# How do side-chain changes affect a minibinder against repressor protein CI?

Target, repressor protein CI: MNRVTTFSVRLKEYRTERQLTLENLSLLVGFPCQTLSRWERGDRVPKIDAVSQIAEKLNVSPLWLIGYDVDSNIHVSAPALSKTESYILDKFRVLDFRGQSSVLNILEHEYEAMRGGESANPVSKHSKSL
Starting design, a 90-residue minibinder: SAEEEYEDLLEELEDFEEAAKKARSAEEFERRYGFWFRAIKREAKRFIRRARRKGLISKEQEDKLEKQVEKVEAALAELRRRRRRRRKKQ

Computed backbone of the complex, before any changes:
């Protein structure tokens, strides 16, 4: 493998391809917008602990992230996501628990409606919690 | 360039040494960095072989990269020894 670009280029590439603001990225990876902006400009190269955290939160290879010519995906076998699917997942990941639960409820309702009727009764059983 | 690649590899290996010295356990290091460190070790060996064959780095630079890998592995070995000592004190 060869190093063909930089962390700064890869971070900006990830963000812009997914139409994320710096604020969106900050929520995903847990670093301030100012820090991310400095890293995208190339003023500083982050230490490996910051790289590791960003790679984990974005689910990308740290080798890809620091500029090596490797696959960005550390997990294989999953079908390629469409732009719409990627957008949905990126936004879902930044929601709080209440927001995520709301989205999942809508998703389940629409899925069961598409399947046709009676199997779409998700509360048919007595349940004390969720 | 070969000089840039040498400096990048050396810096990454120095970061791994620091991370190993800061880690609470060998398991923590393995979870966060293990795959990455092993990949960089392979890349350093491949780079040394190529760059020395072409005369692009010195024997001193080769030795420094190899010694830095040894420092990371020594730090990891110390992490494993510290864990065993802590368990004996329980």
């Amino acid at each position: 493998m060869n190093r063909v670009t930089t962390f700064s280029v890869r971070l900006k590439e990830y963000r812009t391809e997914r139409q994320l603001t710096l604020e969106n990225l900050s929520l995903l990876v847990g670093f301030p917008c100012q820090t991310l902006s400095r890293w995208e400009r190339g003023d500083r190269v982050p230490k490996i602990d910051a790289v590791s955290q960003i790679a984990e939160k974005l689910n990308v290879s740290p080798l890809w992230l620091i500029g090596y010519d490797v696959d960005s995906n550390i997990h294989v076998s999953a079908p390629a996501l469409s732009k719409t699917e990627s957008y949905i997942l990126d936004k879902f990941r930044v929601l709080d628990f209440r927001g995520q639960s709301s989205v999942l409820n809508i998703l389940e309702h629409e899925y069961e409606a598409m399947r046709g009727g009676e199997s779409a009764n998700p509360v048919s059983k007595h349940s004390k919690s969720l | 360039s070969a000089e840039e690649e040498y400096e990048d590899l050396l810096e990454e290996l120095e970061d791994f040494e620091e991370a190993a010295k800061k880690a609470r356990s060998a398991e923590e290091f393995e979870r966060r960095y293990g795959f990455w460190f092993r990949a960089i070790k392979r890349e350093a060996k491949r780079f040394i072989r190529r760059a020395r064959r072409k005369g692009l780095i010195s024997k001193e630079q080769e030795d420094k990269l190899e010694k830095q890998v040894e420092k990371v592995e020594a730090a990891l070995a110390e992490l494993r020894r510290r864990r065993r000592r802590r368990r004996k004190k329980q």

Where does the binder sit? The site combines a helical, mostly greasy surface (the target's Ile48, Val51, Pro62, Leu63 and Ile66, with the more polar Asp49 and Ser52) and loop residues around it: Met1, Asn2, Arg3, Lys47, Ser61 and Tyr68. Arg3 and Lys47 bring positive charge. The starting binder uses two helices here. Helix 1 offers acids and Phe16, while helix 2 offers Tyr33, Trp36, Ala39, Ile40, Glu43 and Arg46.

Is any of this measured? No: the structures and the binding effects described here all come from computation, and whether any of these designs really binds is unknown. Each mutant is compared with the current lead, which at first is the starting design.

## Asparagine in place of Asp15

How does putting asparagine in place of the binder's Asp15 affect binding to the target: increased, decreased or unchanged? Decreased, by prediction. Asp15 sits on helix 1, where it forms a salt bridge with the target's Lys47 and rests against Ile48. The mutant has no reliable predicted pose, so its new contacts cannot be read. Asparagine is close in size but carries no charge, so losing the attraction to Lys47 is a likely reason. The current lead keeps Asp15.

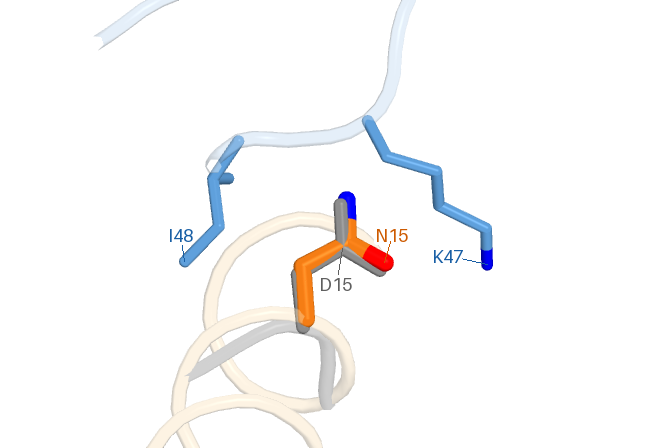
Asparagine in place of Asp15, with the target's Lys47 and Ile48 in blue, the old side chain in gray and the new one in orange, laid onto the earlier design's pose. Dashes in these pictures mark polar contacts in a single prediction; some don't hold up in repeat predictions, and the text doesn't count them.

## Methionine in place of Glu43

Does methionine in place of the binder's Glu43 weaken binding? Yes, the prediction is that it does. Glu43 lies on helix 2 and touches the target's Met1. Methionine swaps a charged side chain for a flexible, greasy one, which might seem a natural partner for another methionine. The model nevertheless settles on no dependable pose for this mutant, and the old contact alone doesn't explain why. Glu43 stays in the current lead.

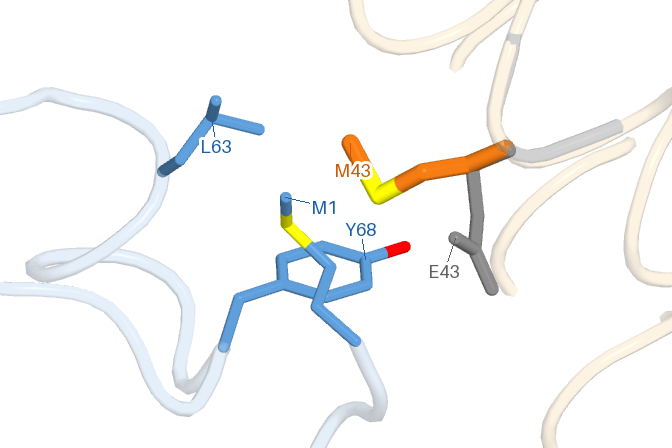
Methionine in place of Glu43, with the target's Met1, Leu63 and Tyr68 drawn.

## Leucine in place of Glu43

Is there any binding penalty from leucine in place of Glu43? Yes, a predicted penalty. The starting point is the same: a glutamate on helix 2 of the binder, resting against the target's Met1. Leucine is also greasy, but branched and less flexible than methionine. Again the pose cannot be trusted, so there are no new contacts to compare. A bulky greasy side chain may simply not suit this spot, an inference that covers both mutants tried here so far. The current lead is unchanged.

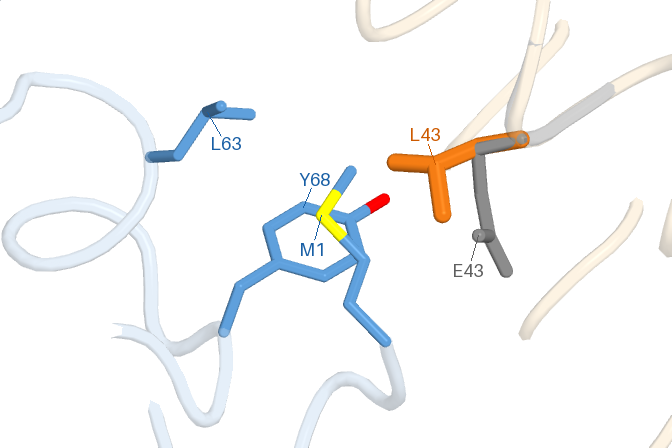
Leucine in place of Glu43, laid onto the earlier design's pose, with the target's Met1, Leu63 and Tyr68 drawn.

## Arginine in place of Tyr33

Does arginine in place of the binder's Tyr33 increase binding, decrease it or leave it unchanged? It decreases it, according to the model. Tyr33 sits on helix 2 and lies against the target's Ile48, Asp49 and Ser52, a patch that is part greasy and part polar. An aromatic ring with a hydroxyl group can serve both parts. Arginine could in principle attract Asp49, but the mutant yields no trustworthy pose in which to see that. Losing the aromatic surface beside Ile48 is a plausible cause. Tyr33 remains in the current lead.

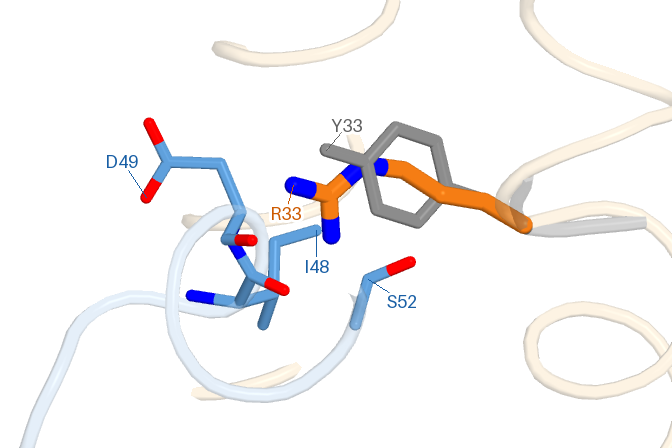
Arginine in place of Tyr33, laid onto the earlier design's pose, with the target's Ile48, Asp49 and Ser52 drawn.

## Phenylalanine in place of Trp36

Does phenylalanine in place of the binder's Trp36 weaken binding? No, it is predicted to strengthen it, and by a large margin. Trp36 is on helix 2, against the target's Ile48, Val51, Ser52, Pro62, Leu63 and Ile66. Phe36 keeps all of those contacts except Ser52, the one polar member of the group.

The pose also shifts. On the binder, Glu12 now reaches Ile48 and Glu43 reaches Tyr68, while Asp15 still touches Lys47 but loses its salt bridge. The smaller ring, still aromatic, probably fits the greasy patch with less crowding. Phe36 is carried forward, and this mutant becomes the current lead.

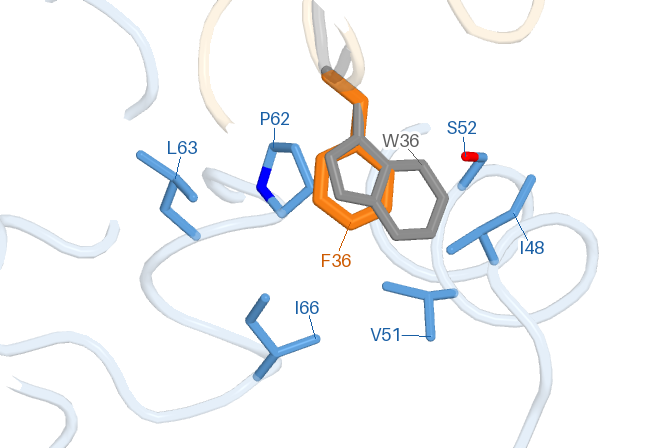
Phenylalanine in place of Trp36, with the old binder laid onto the new pose and the target's Ile48, Val51, Ser52, Pro62, Leu63 and Ile66 drawn.

## Tryptophan in place of Phe16

Any binding penalty from tryptophan in place of the binder's Phe16? Yes, and a large one is predicted. Phe16 is on helix 1, where its ring rests against the target's Ile48. Tryptophan is also aromatic and greasy, so the chemistry is similar but the side chain is bigger. The mutant comes with no reliable pose. Since the character of the side chain hardly changes, its extra size is the likeliest problem. The current lead keeps Phe16.

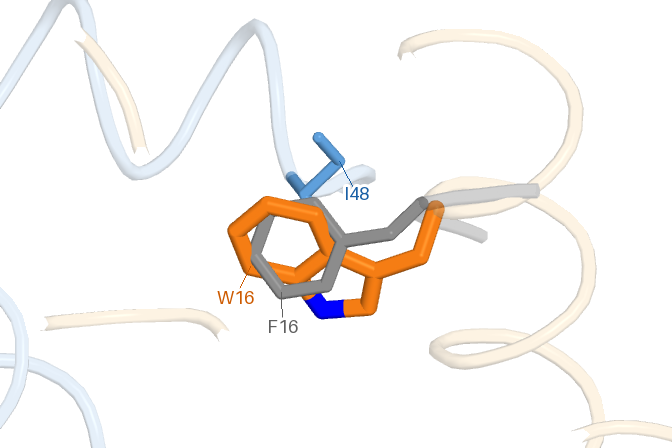
Tryptophan in place of Phe16, with the target's Ile48 drawn.

## Leucine in place of Phe35

How would one classify the effect on binding of leucine in place of the binder's Phe35? Unchanged, or nearly so, in the prediction. In the current lead, Phe35 on helix 2 lies against the target's His75. Leu35 gives that up and makes only a light contact with Leu63.

The pose moves as well. Asp15 regains its salt bridge with Lys47, and Ala39 gains contact with Tyr68, including a hydrogen bond from its backbone. Against that, Asp8 loses its salt bridge with Arg3, Glu18 loses its own with Lys47, and Phe36 leaves Pro62. These gains and losses may roughly cancel. Phe35 stays.

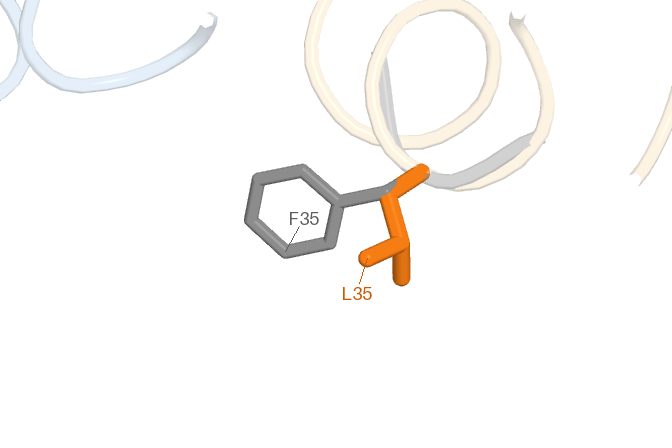
Leucine in place of Phe35, with the old binder laid onto the new pose and no target residue close enough to be drawn.

## Alanine in place of Phe35

Does alanine in place of Phe35 weaken binding? No, predicted binding looks about the same. This change removes nearly all of the side chain that meets His75 and leaves a faint contact with the target's Leu63.

The pose shifts here too. Salt bridges appear from the binder's Asp15 to Lys47, Arg32 to Glu56 and Glu43 to Arg3, while Asp8 loses its bridge to Arg3 and Glu43 leaves Tyr68. With both leucine and alanine tolerated, the ring at position 35 seems to add little in this lead. The current lead still carries Phe35.

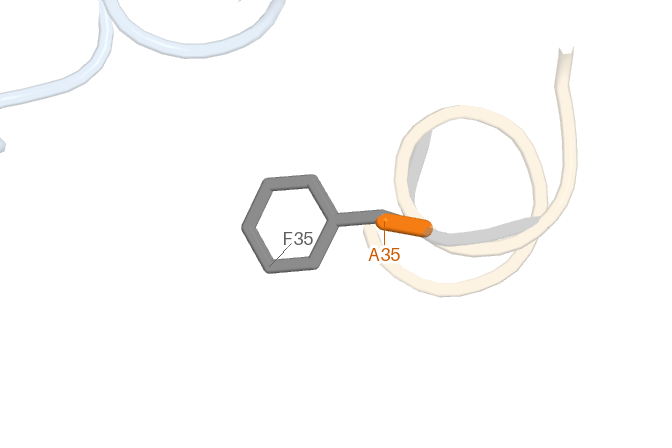
Alanine in place of Phe35, with the old binder laid onto the new pose and no target residue close enough to be drawn.

## Lysine in place of Glu12

Is there a binding penalty from lysine in place of the binder's Glu12? Yes, the model expects one. Glu12, on helix 1, forms a salt bridge with the target's Arg3 and also touches Ile48. Lys12 keeps the contact with Ile48 and adds one with Ile66, but the salt bridge is gone. Elsewhere, the binder's Glu18 loses its salt bridge with Lys47. The likely reason is charge: a positive side chain now faces a positive arginine, and the extra greasy contact doesn't make up for it. Glu12 is retained.

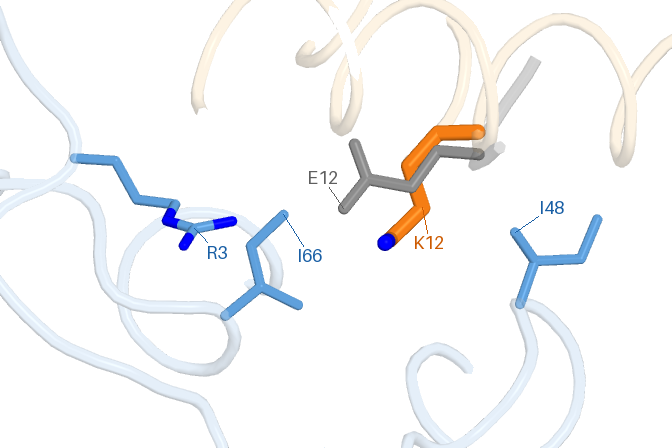
Lysine in place of Glu12, with the target's Arg3, Ile48 and Ile66 drawn.

## Leucine in place of Arg84

Does leucine in place of the binder's Arg84 increase, decrease or not change binding? It leaves predicted binding about where it was. Arg84 is on helix 3 and has no steady contact with the target, and neither does Leu84. A large switch from positive to greasy therefore makes little difference, as one would expect away from the interface. The current lead keeps Arg84.

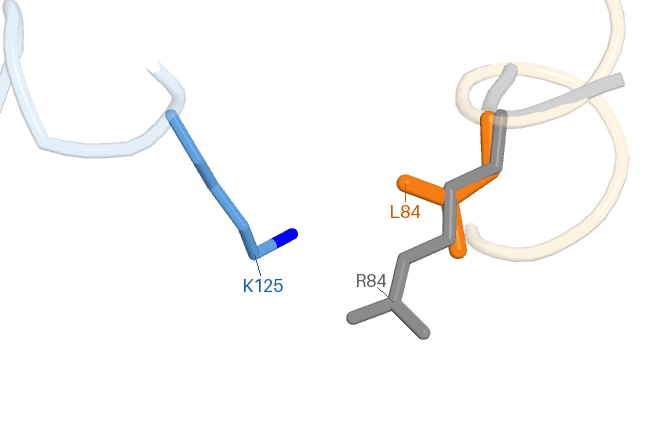
Leucine in place of Arg84, with the old binder laid onto the new pose and the target's Lys125 drawn.

## Isoleucine in place of Leu9

Does isoleucine in place of the binder's Leu9 weaken binding? No, the prediction is essentially flat. Leu9 sits on helix 1 at the edge of the interface, just grazing the target's Arg3 and Tyr68, and Ile9 grazes the same two residues. The two side chains have the same size and greasiness and differ only in where they branch, so a small effect makes sense. Leu9 stays in the current lead.

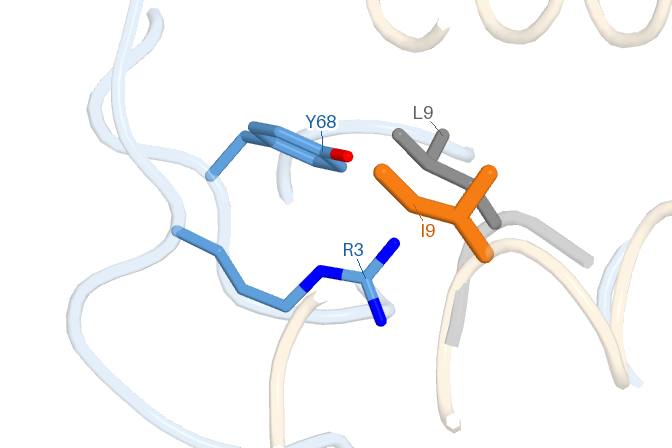
Isoleucine in place of Leu9, with the target's Arg3 and Tyr68 drawn.

## Lysine in place of Ala39

Any binding penalty from lysine in place of the binder's Ala39? Yes, a heavy one by prediction. Ala39 is on helix 2, its small side chain against the target's Leu63. Lysine is long and charged, and the mutant has no dependable pose. Bulk and charge both suit a spot beside a leucine poorly, though this mutant cannot separate the two. Ala39 remains.

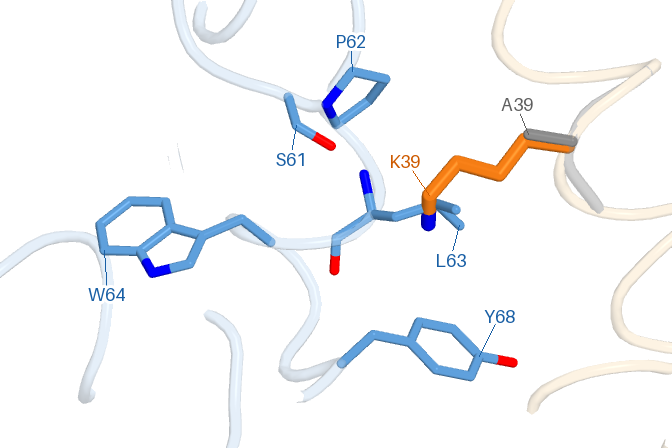
Lysine in place of Ala39, laid onto the earlier design's pose, with the target's Ser61, Pro62, Leu63, Trp64 and Tyr68 drawn.

## Serine in place of Glu73

What is the effect on binding of serine in place of the binder's Glu73: increased, decreased or unchanged? Unchanged, as far as the model can tell. Position 73 is on helix 3 and has no steady contact with the target before or after. The pose does shift, and Lys47 trades partners: Asp15 gains a salt bridge with it while Glu18 loses one. That even exchange fits a flat result. Glu73 stays.

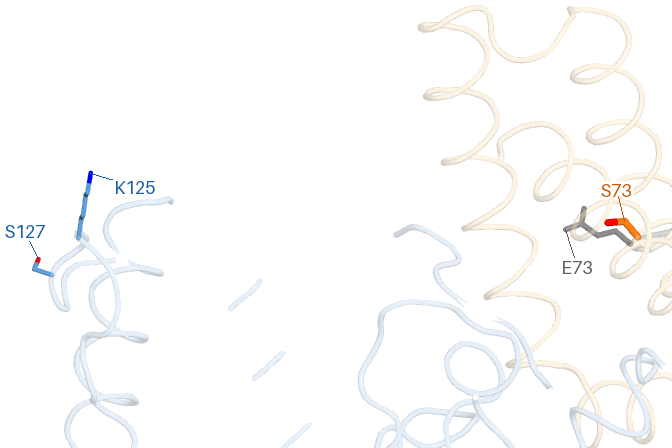
Serine in place of Glu73, with the target's Lys125 and Ser127 drawn.

## Glycine in place of Ala39

Does glycine in place of Ala39 weaken binding? No, it is predicted to strengthen it. Gly39 has no side chain beyond a hydrogen, and its contact with the target's Leu63 becomes lighter than alanine's. The contacts therefore show no obvious source for the gain, and glycine usually makes a helix less stable. One possibility is that less bulk lets the helix sit more comfortably here, which would also fit the poor result with lysine. Gly39 joins Phe36 in the current lead.

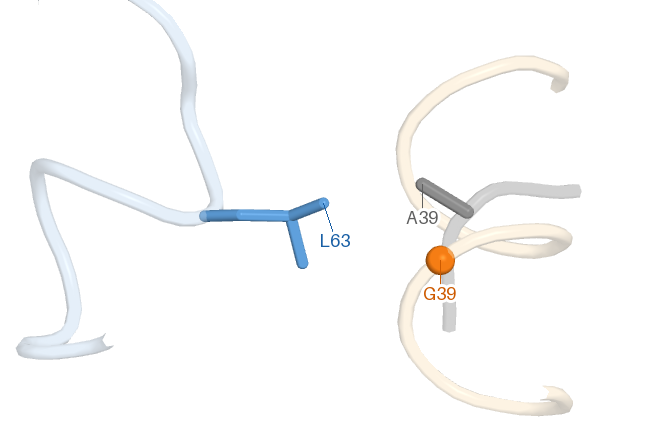
Glycine in place of Ala39, with the target's Leu63 drawn.

## Leucine in place of Phe16

Is there any binding penalty from leucine in place of Phe16? Yes, again a large predicted one. Phe16 still rests against the target's Ile48 from helix 1. Leucine is greasy too, but smaller and without a ring, and the mutant gives no reliable pose. Tryptophan is too costly here as well, so the position appears to want a ring of phenylalanine's size. Phe16 is kept.

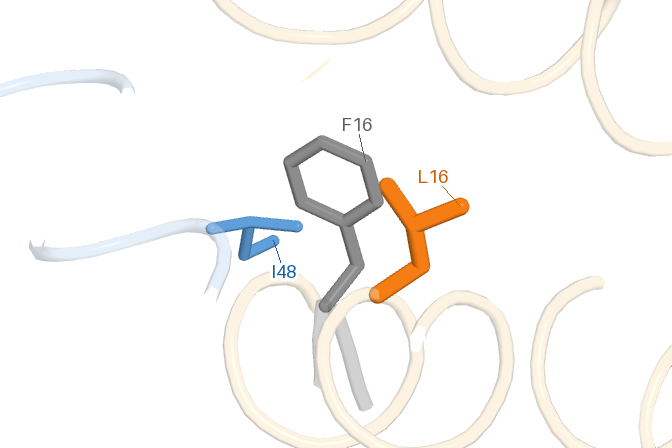
Leucine in place of Phe16, with the target's Ile48 drawn.

## Alanine in place of Glu43

How does alanine in place of Glu43 change binding? It increases it, the model predicts. In the current lead, Glu43 touches the target's Met1 and Tyr68. Ala43 lets go of Met1 but keeps Tyr68. Methionine and leucine also remove the charge, yet both do worse, so small size is the likelier advantage. The comparison is imperfect, because those two were tried on the starting design, before Phe36 and Gly39. Ala43 is carried forward.

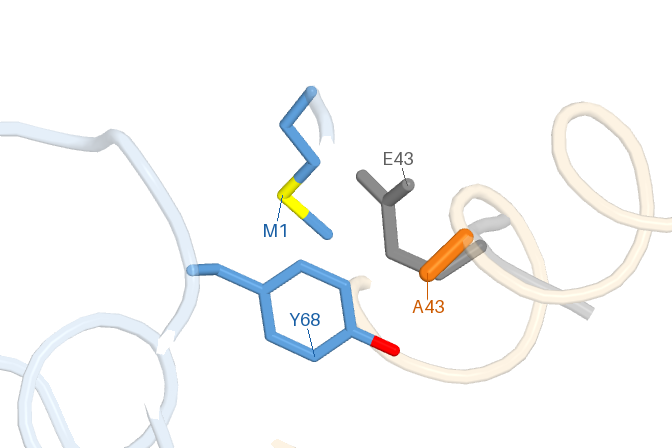
Alanine in place of Glu43, with the target's Met1 and Tyr68 drawn.

## The best design

Which design ends up ahead? The one carrying Phe36, Gly39 and Ala43, predicted to bind far better than the starting design, with a confident modelled interface.

Final design: SAEEEYEDLLEELEDFEEAAKKARSAEEFERRYGFFFRGIKRAAKRFIRRARRKGLISKEQEDKLEKQVEKVEAALAELRRRRRRRRKKQ

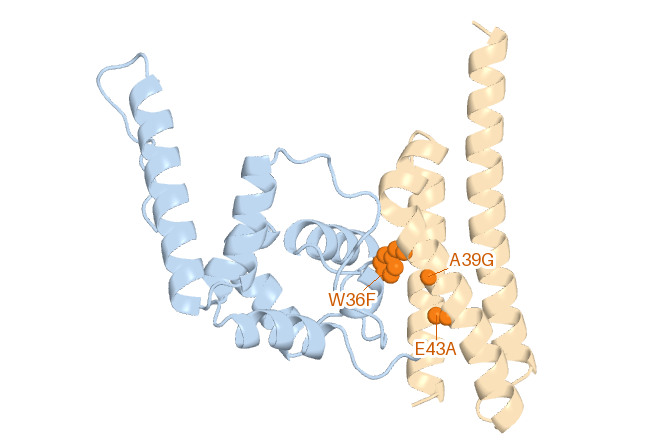
The whole final complex, with the target in pale blue, the binder in pale orange and the side chains that differ from the start as orange spheres.

## What this target wants from a binder

Which positions carry the interface? On helix 2, Phe36 covers the greasy patch of Ile48, Val51, Pro62, Leu63 and Ile66. The predictions favor an aromatic side chain there, with phenylalanine well ahead of tryptophan. Beside it, Tyr33 meets Ile48, Asp49 and Ser52, and arginine is a poor substitute. On helix 1, Phe16 sits against Ile48, and both a larger ring and a smaller ringless side chain are predicted to cost a great deal.

Where does charge belong? Acids on helix 1 suit the target's Arg3 and Lys47. Glu12 and Asp15 are each tested and each favored over the alternative tried; Asp8 and Glu18 make similar salt bridges in the final model but are never changed themselves.

Where should the binder stay small? At positions 39 and 43, near Leu63 and Tyr68. Glycine is favored at 39 and alanine at 43, though the contacts don't fully explain either gain. Lysine at 39 is best avoided, as are methionine and leucine at 43, with the caution that those two were judged in an earlier background.

What matters less? Position 35 tolerates leucine or alanine, at least before Gly39 and Ala43 arrive; in the final model Phe35 touches Pro62 and Leu63, so it may matter more there. Leu9 accepts isoleucine, and the changes tried at 73 and 84, away from the interface, have little predicted effect.